# Fitting a minibinder to the strand edges of a lysozyme inhibitor domain

An exposed β-strand edge poses two chemical problems at once. A binder has to replace the water on its backbone with well-aligned hydrogen bonds, and it has to fit the side chains alongside. The target here, a C-type lysozyme inhibitor domain-containing protein from Martelella, offers two such edges with hydrophobic surface between them. All structures and binding effects below are computed, and none is measured.

Target sequence: MRAKYRMLAVAATMGLGAVQPALASTIEITLPGETEVGDIDATYDCGDFTLEAHYINSGDVSLATLAWQEQFAVASEVISGSGARYAAGPYIWWVKGDTATLYDSFKGPDDPGIACKTTTP

Starting 69-residue minibinder: MPKIIIKLPEDAPDIVISFPKKGGENIAKQIIEEAKEGKFKILRAYIEDDPEYGGELFVFEIEPKKENQ

Modelled complex:
Amino acid sequence: MRAKYRMLAVAATMGLGAVQPALASTIEITLPGETEVGDIDATYDCGDFTLEAHYINSGDVSLATLAWQEQFAVASEVISGSGARYAAGPYIWWVKGDTATLYDSFKGPDDPGIACKTTTP
Amino acid sequence: MPKIIIKLPEDAPDIVISFPKKGGENIAKQIIEEAKEGKFKILRAYIEDDPEYGGELFVFEIEPKKENQ
């Protein structure tokens, strides 16, 4: 069943201008200067779940927003020996090429992390 | 001036945001001001050391604004 269009001609009149994404809050960060903002979306297969990553770069600011299993985090890139390591409170998202590992530091120092592989071409 | 806009999912219970303390003071102020405006609620705010390389991070744990409490 293709319910995407709802067969509802009314869908076009359901107040597209009246619908507020006010159900979703936002964070807005204004950066100084005229630095351009670049962004890239990537989807990862983590086995039992999918992780959606959105990488945002502007000047010295490198962020990754991570959405998985009803969780959401905004991580910043930190120093690493290899790859790109992002930190958000208890979470570490460590990207190496087309793979990444999600760590939760509250699981303890022996946490092997969850191995993920990008499905984005 | 460039803006980074991050949409917070309404169904996430707690959201963690981290960024470097060095150079991030203006970002921290903006997050605090947006919480005061009612865009979201700050549950906890603290500074954490990067466990591997020793830098400091601002950390905010926030709750997205919901239609009913």

Target residues are always labelled as such, and the rest are the binder's. Initially, the binder's first strand and its flanking loops pair with the target backbone from Ser25 to Leu31, while its second strand pairs with target Val74. Each trial modifies the best design so far and is compared with it.

## Trial 1: Pro2 and Ile5

For binding, valine in place of Pro2 with histidine in place of Ile5 is predicted to be detrimental. Val2, in the N-terminal loop, keeps the backbone hydrogen bond to target Leu31 but stops packing against it. On the first strand, His5 trades contact with target Thr26 for a hydrogen bond to target Glu28. That bond may not repay the lost packing, and the starting design stays.

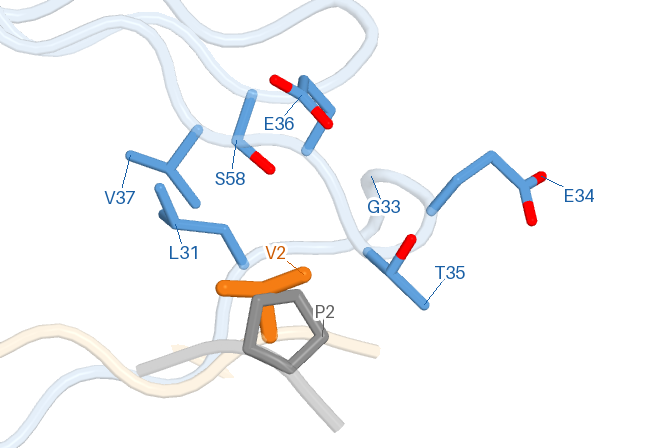
Valine (orange) in place of Pro2 (gray), with target residues including Leu31, Glu34 and Thr35 in blue. Dashes in these pictures mark polar contacts in a single prediction; some don't hold up in repeat predictions, and the text doesn't count them.

## Trial 2: Glu52 and Ile62

Consider aspartate in place of Glu52 with tyrosine in place of Ile62, which greatly worsens predicted binding. Loop residue Glu52 normally forms a salt bridge with target Arg85, and fourth-strand Ile62 rests against target Ile27. The variant has no reliable bound arrangement, so a too-short acid and a too-bulky ring are only possible explanations.

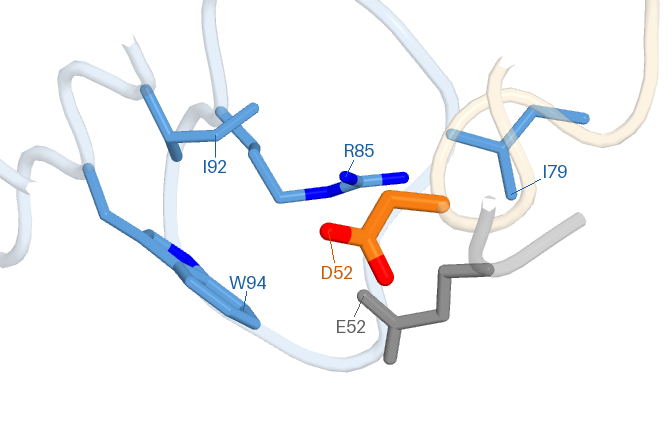
Aspartate in place of Glu52, overlaid on the earlier pose near target Ile79, Arg85 and Trp94.

## Trial 3: Ile4 and Glu67

The binder with leucine in place of Ile4 and arginine in place of Glu67 is expected to bind less avidly. On the first strand, Leu4 gains target Ile29 but loses target Val37, suggesting that branching matters in this hydrophobic patch. In the tail, Arg67 gives up the contact with target Leu23.

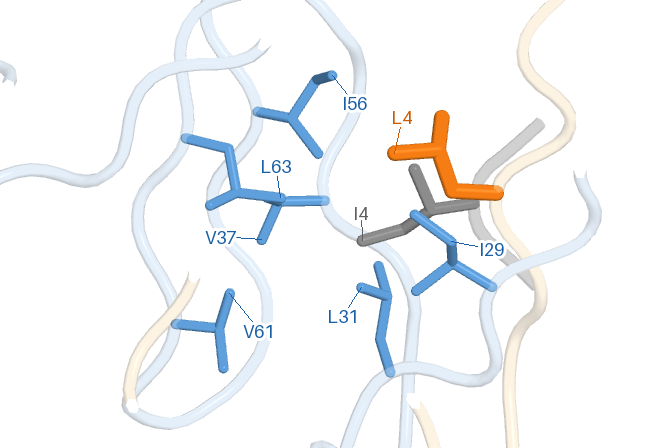
Leucine in place of Ile4, among target Ile29, Leu31, Val37 and Ile56.

## Trial 4: Pro2 and Tyr53

With isoleucine in place of Pro2 and asparagine in place of Tyr53, predicted affinity decreases. Ile2 no longer packs against target Leu31. The loop tyrosine covers target Ile79, Ser80 and Arg85 and hydrogen-bonds to the backbone of target Gly81, whereas the smaller asparagine engages only target Ile79. Either loss could be responsible.

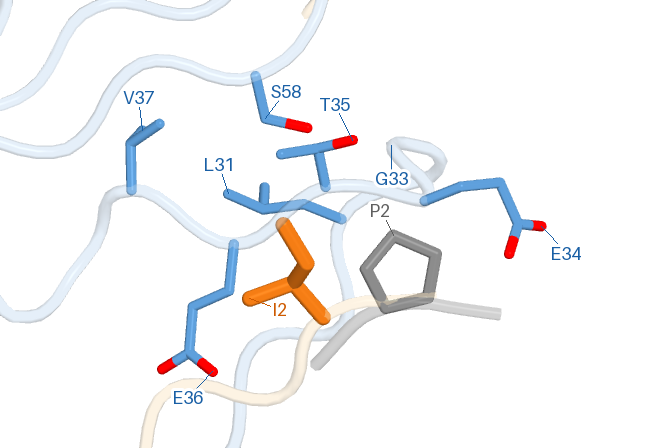
Isoleucine in place of Pro2, near target Leu31, Gly33, Thr35 and Glu36.

## Trial 5: Leu8 and Pro9

If histidine goes in place of Leu8 and phenylalanine in place of Pro9, binding is predicted to be far poorer. In the original loop, Leu8 lies against target Ser25 and Ile27, and Pro9 against target Phe72. No dependable complex emerges, perhaps because the pair adds polarity at a greasy spot while removing proline's backbone restraint.

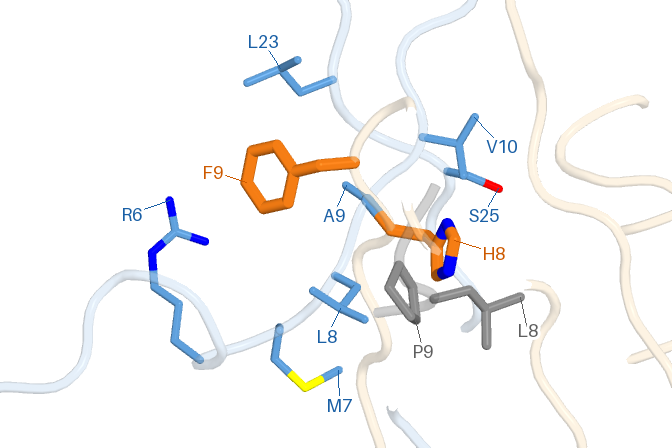
Histidine in place of Leu8 and phenylalanine in place of Pro9, with target Arg6 through Val10, Leu23 and Ser25.

## Trial 6: Lys3 and Pro64

As far as modelled binding goes, arginine in place of Lys3 with tyrosine in place of Pro64 is severely detrimental. First-strand Lys3 leans on target Thr30, and fourth-strand Pro64 only grazes target Ser25. These modest contacts do not explain why the variant cannot be placed with confidence.

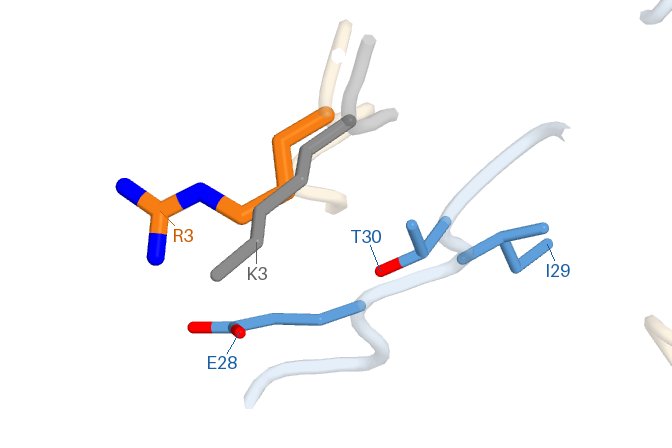
Arginine in place of Lys3, overlaid on the earlier pose beside target Glu28, Ile29 and Thr30.

## Trial 7: Ser18 and Tyr53

Take aspartate in place of Ser18 with proline in place of Tyr53, which worsens computed binding. Asp18 retains serine's second-strand contacts and adds target Ala87, though nearby Val16 loses some packing. Pro53 merely brushes target Ile79, so the missing aromatic ring is a plausible cause.

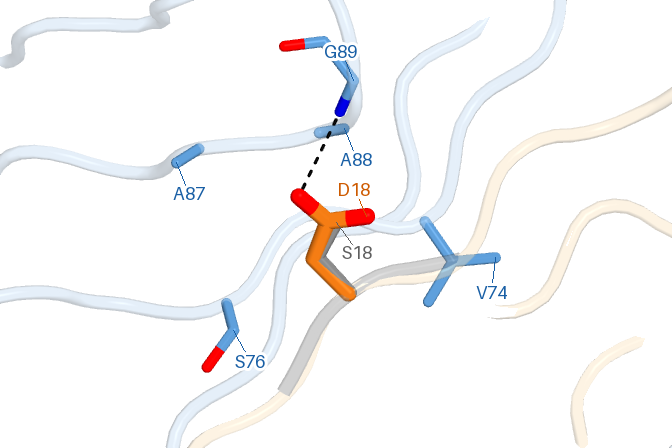
Aspartate in place of Ser18, near target Val74, Ala87, Ala88 and Gly89.

## Trial 8: Ile6 and Tyr53

A binder carrying leucine in place of Ile6 and tryptophan in place of Tyr53 is predicted to bind less tightly. First-strand Leu6 trades packing against target Thr65 and Val74 for target Ile27. Trp53 keeps target Arg85 and reaches target Ile92, but leaves the target's Ile79 to Gly81 loop. Similar chemistry apparently cannot stand in for shape.

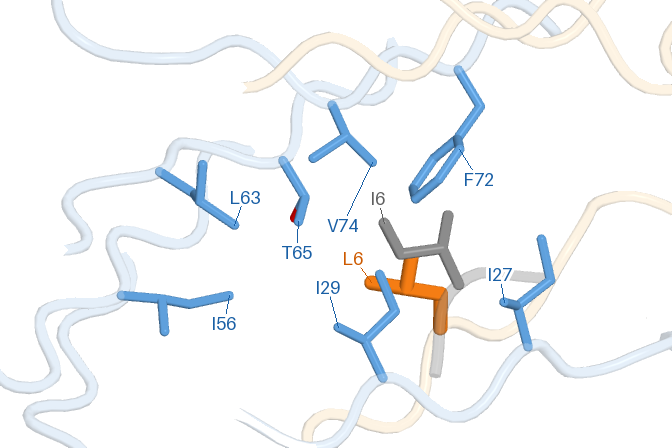
Leucine in place of Ile6, among target Ile27, Thr65, Phe72 and Val74.

## Trial 9: Met1 and Glu34

As a result of asparagine in place of Met1 and glutamine in place of Glu34, predicted affinity increases. Terminal Asn1 keeps target Thr30 but loses target Pro32. On the helix, Gln34 packs against target Glu28 and hydrogen-bonds to its backbone, as glutamate does. Removing a negative charge beside that acid may help, although neither mutation is tested alone. Both carry forward.

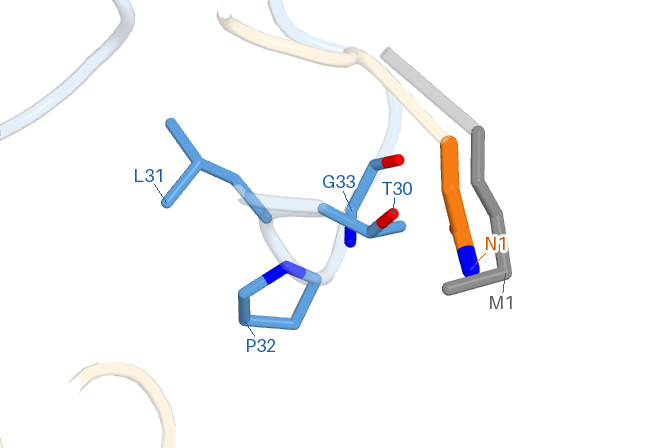
Asparagine in place of Met1, beside target Thr30 through Gly33.

## Trial 10: Pro2 and Pro64

If glutamate is put in place of Pro2 and serine in place of Pro64, binding is expected to be poorer. Glu2 keeps its backbone bond but exchanges packing against target Leu31 and Thr35 for target Val37, an arguably poor neighbour for a charge. Ser64 makes no lasting contact.

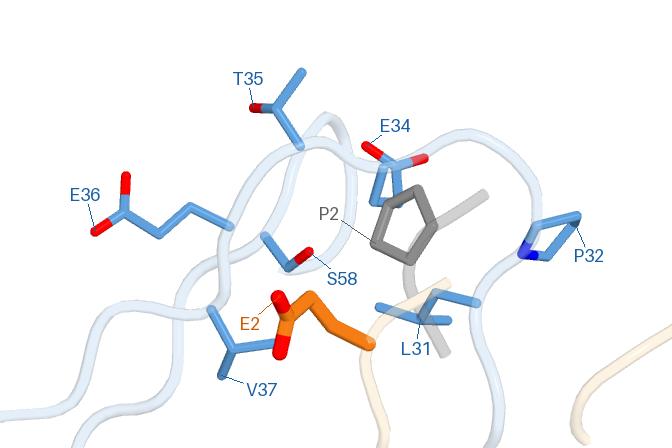
Glutamate in place of Pro2, near target Leu31, Thr35 and Val37.

## Trial 11: Pro2 and Pro9

For predicted binding, asparagine in place of Pro2 with glycine in place of Pro9 is strongly detrimental. Asn2 adds hydrogen bonds to the target backbone at Leu31 and Gly33 but loses proline's packing, while Gly9 lets go of target Phe72. Removing two prolines probably also loosens the loops flanking the first strand.

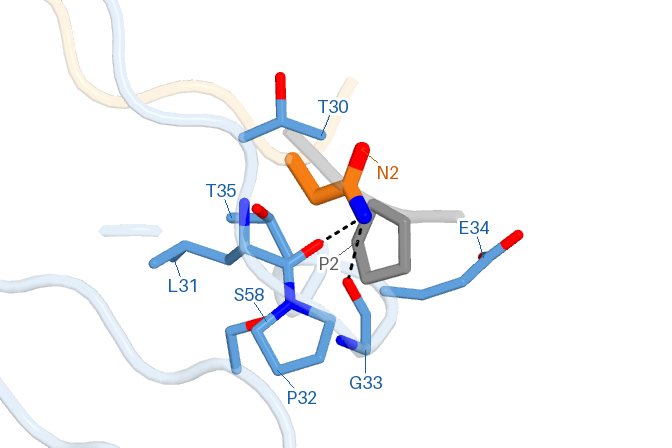
Asparagine in place of Pro2, near target Leu31, Gly33 and Thr35.

## Trial 12: Lys7 and Ile17

Consider glutamate in place of Lys7 with leucine in place of Ile17, which leaves predicted binding about the same. First-strand position 7 hardly meets the target with either charge. Second-strand Leu17 still contacts target Ile27 and Val74, and Phe19 gains target Ile29 and Leu63. Losing the salt bridge from Asp50 to target Arg85 may offset this. The pair is not kept.

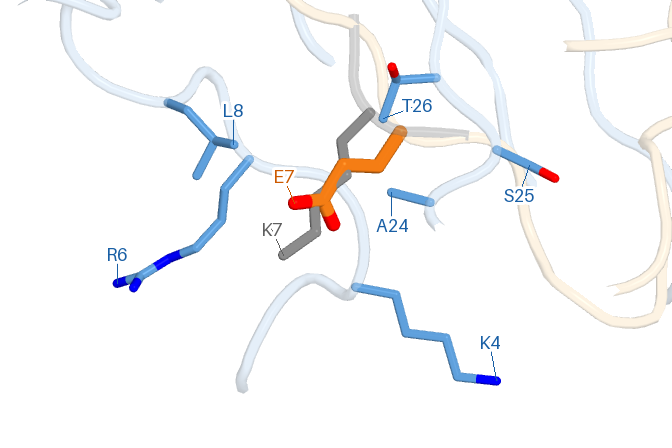
Glutamate in place of Lys7, with target Leu8, Ser25 and Thr26.

## Trial 13: Asn1 and Gln34

With glycine in place of Asn1 and serine in place of Gln34, the binder is expected to bind less avidly than the best design so far. Gly1 only skims target Thr30, and Ser34 loses both the packing and the hydrogen bond with target Glu28. Serine is neutral like glutamine, but presumably too short.

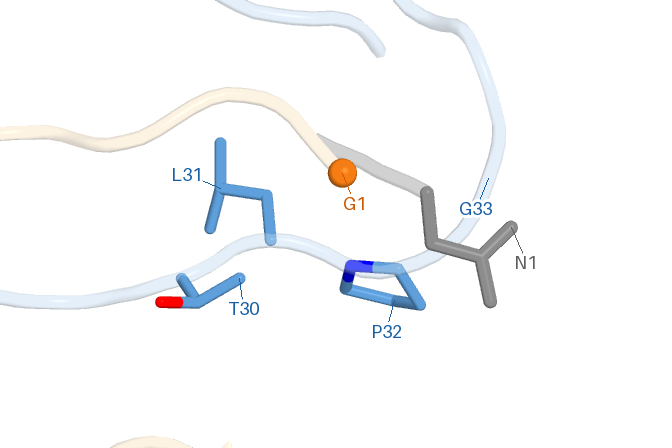
Glycine in place of Asn1, beside target Thr30 through Gly33.

## Trial 14: Ile4 and Leu57

With leucine in place of Ile4 and isoleucine in place of Leu57, computed affinity falls sharply. Ile4 nestles among target Leu31, Val37, Ile56 and Leu63, while fourth-strand Leu57 lightly touches target Val78 and Ala87. The variant gives no trustworthy complex. Leu4 is again suspect, but the contacts cannot explain the steeper fall than in trial 3.

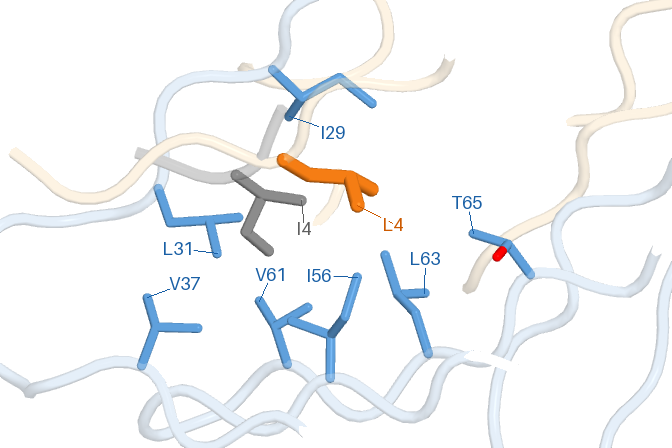
Leucine in place of Ile4, with target Leu31, Val37, Ile56 and Leu63.

## Trial 15: Ile4 and Ser18

If arginine goes in place of Ile4 and tyrosine in place of Ser18, binding is predicted to be much poorer. No convincing binding mode is found. Arginine would bring charge into a hydrophobic patch, and tyrosine could crowd the spot where serine meets target Ala88 and bonds to the backbone of target Gly89.

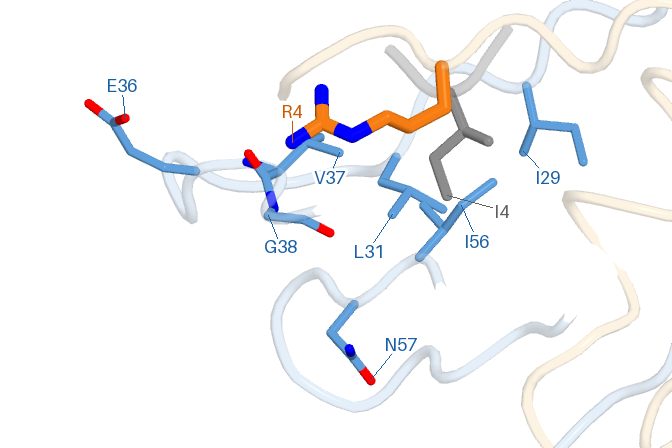
Arginine in place of Ile4, overlaid on the earlier pose among target Ile29, Leu31, Val37 and Ile56.

## Trial 16: Asp14 and Glu56

As far as binding goes, histidine in place of Asp14 with lysine in place of Glu56 is predicted to be beneficial. Neither original acid holds a target contact. Loop residue His14 just grazes target Phe72, and fourth-strand Lys56 has no steady partner on the target, so contacts do not explain the gain. Reduced negative charge might contribute. Both mutations carry forward.

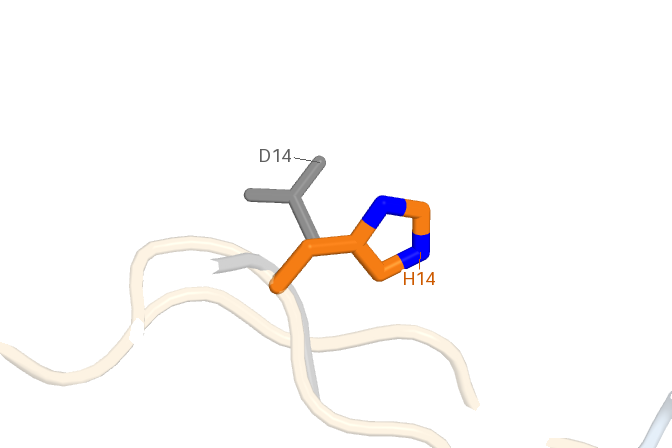
Histidine in place of Asp14, with no target residue close enough to draw.

## Trial 17: Ala12 and Ile17

Take leucine in place of both Ala12 and Ile17, which improves predicted binding. Where alanine scarcely reaches target Phe72, Leu12 extends from its loop across target Glu70, Gln71 and Phe72. Leu17 preserves isoleucine's contacts, and Phe19 gains target Ile29, Leu63 and Val74. Since Leu17 belongs to a neutral pair in trial 12, the extra surface covered by Leu12 is the likelier cause, though it is not isolated. Both are kept.

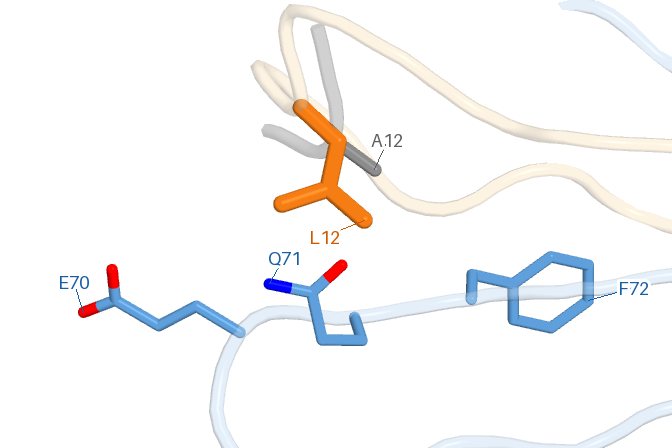
Leucine in place of Ala12, beside target Glu70, Gln71 and Phe72.

## Trial 18: Ile4 and Val59

The binder with methionine in place of Ile4 and isoleucine in place of Val59 is expected to bind less avidly. Met4 reaches further, including to target Val61 and Leu63, but Pro2 loses its backbone bond and packing with target Leu31. The longer side chain may disturb the strand pairing. Fourth-strand position 59 remains on the fringe of target Gly89.

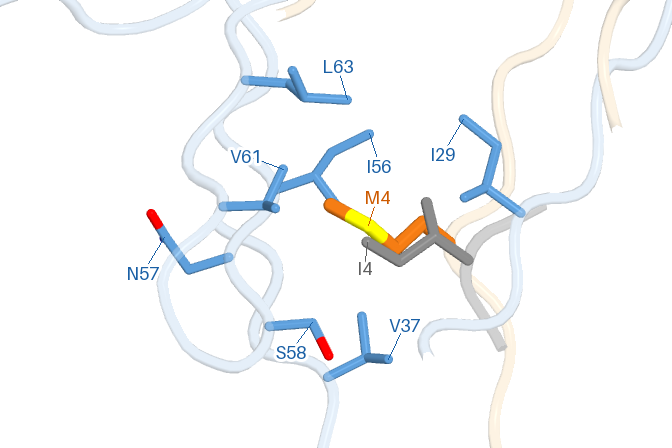
Methionine in place of Ile4, among target Ile29, Val37, Ile56, Val61 and Leu63.

## Trial 19: Lys3 and Glu10

With leucine in place of Lys3 and glutamine in place of Glu10, predicted affinity roughly holds. Leu3 replaces a salt bridge to target Glu28 with packing, which may compensate. Loop residue Gln10 leaves target Ala22 and only brushes target Ala24. Neither mutation is kept.

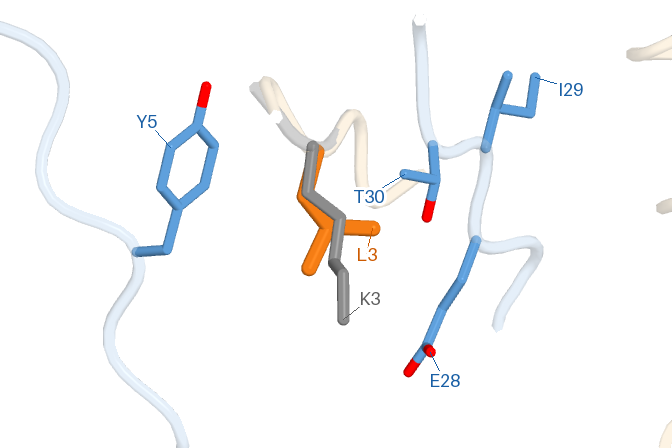
Leucine in place of Lys3, near target Glu28, Ile29 and Thr30.

## What this target wants from a binder

The overall best design comes from trial 17 and is predicted to bind far better than the start, with a confidently modelled interface. It carries Asn1, Leu12, His14, Leu17, Gln34 and Lys56.

Final sequence: NPKIIIKLPEDLPHIVLSFPKKGGENIAKQIIEQAKEGKFKILRAYIEDDPEYGGKLFVFEIEPKKENQ

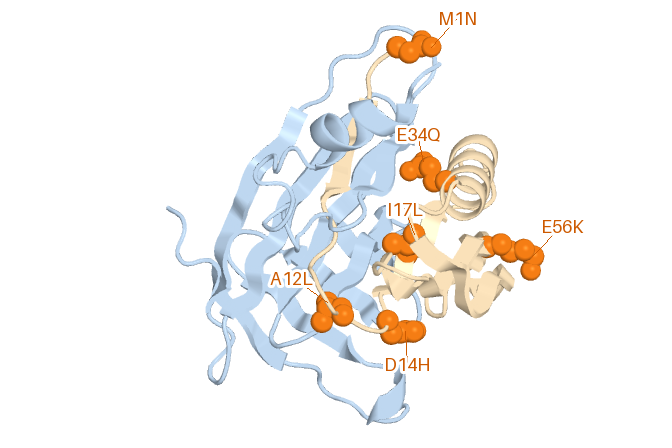
The final complex, with the target pale blue, the binder pale orange and side chains that differ from the start as orange spheres.

The predictions favor backbone pairing along both target edges, through binder positions 2, 4, 6 and 8 on one and 16 and 18 on the other. They favor closely fitted hydrophobic side chains alongside: proline at 2, isoleucine at 4 and 6, Leu8 and Leu17 against target Ile27, Pro9 and Leu12 against target Phe72, and Phe19 against target Ile29 and Leu63. Around this core, they favor a small residue at 18, a long neutral amide at 34 beside target Glu28, and tyrosine at 53 spanning target Ile79 and Arg85.

Because the mutations come in pairs, these individual preferences are inferences. On that basis, the predictions argue against removing the loop prolines, placing charge in the hydrophobic patch, changing the branching at 4 or 6, and gaining side-chain contact at the expense of backbone pairing.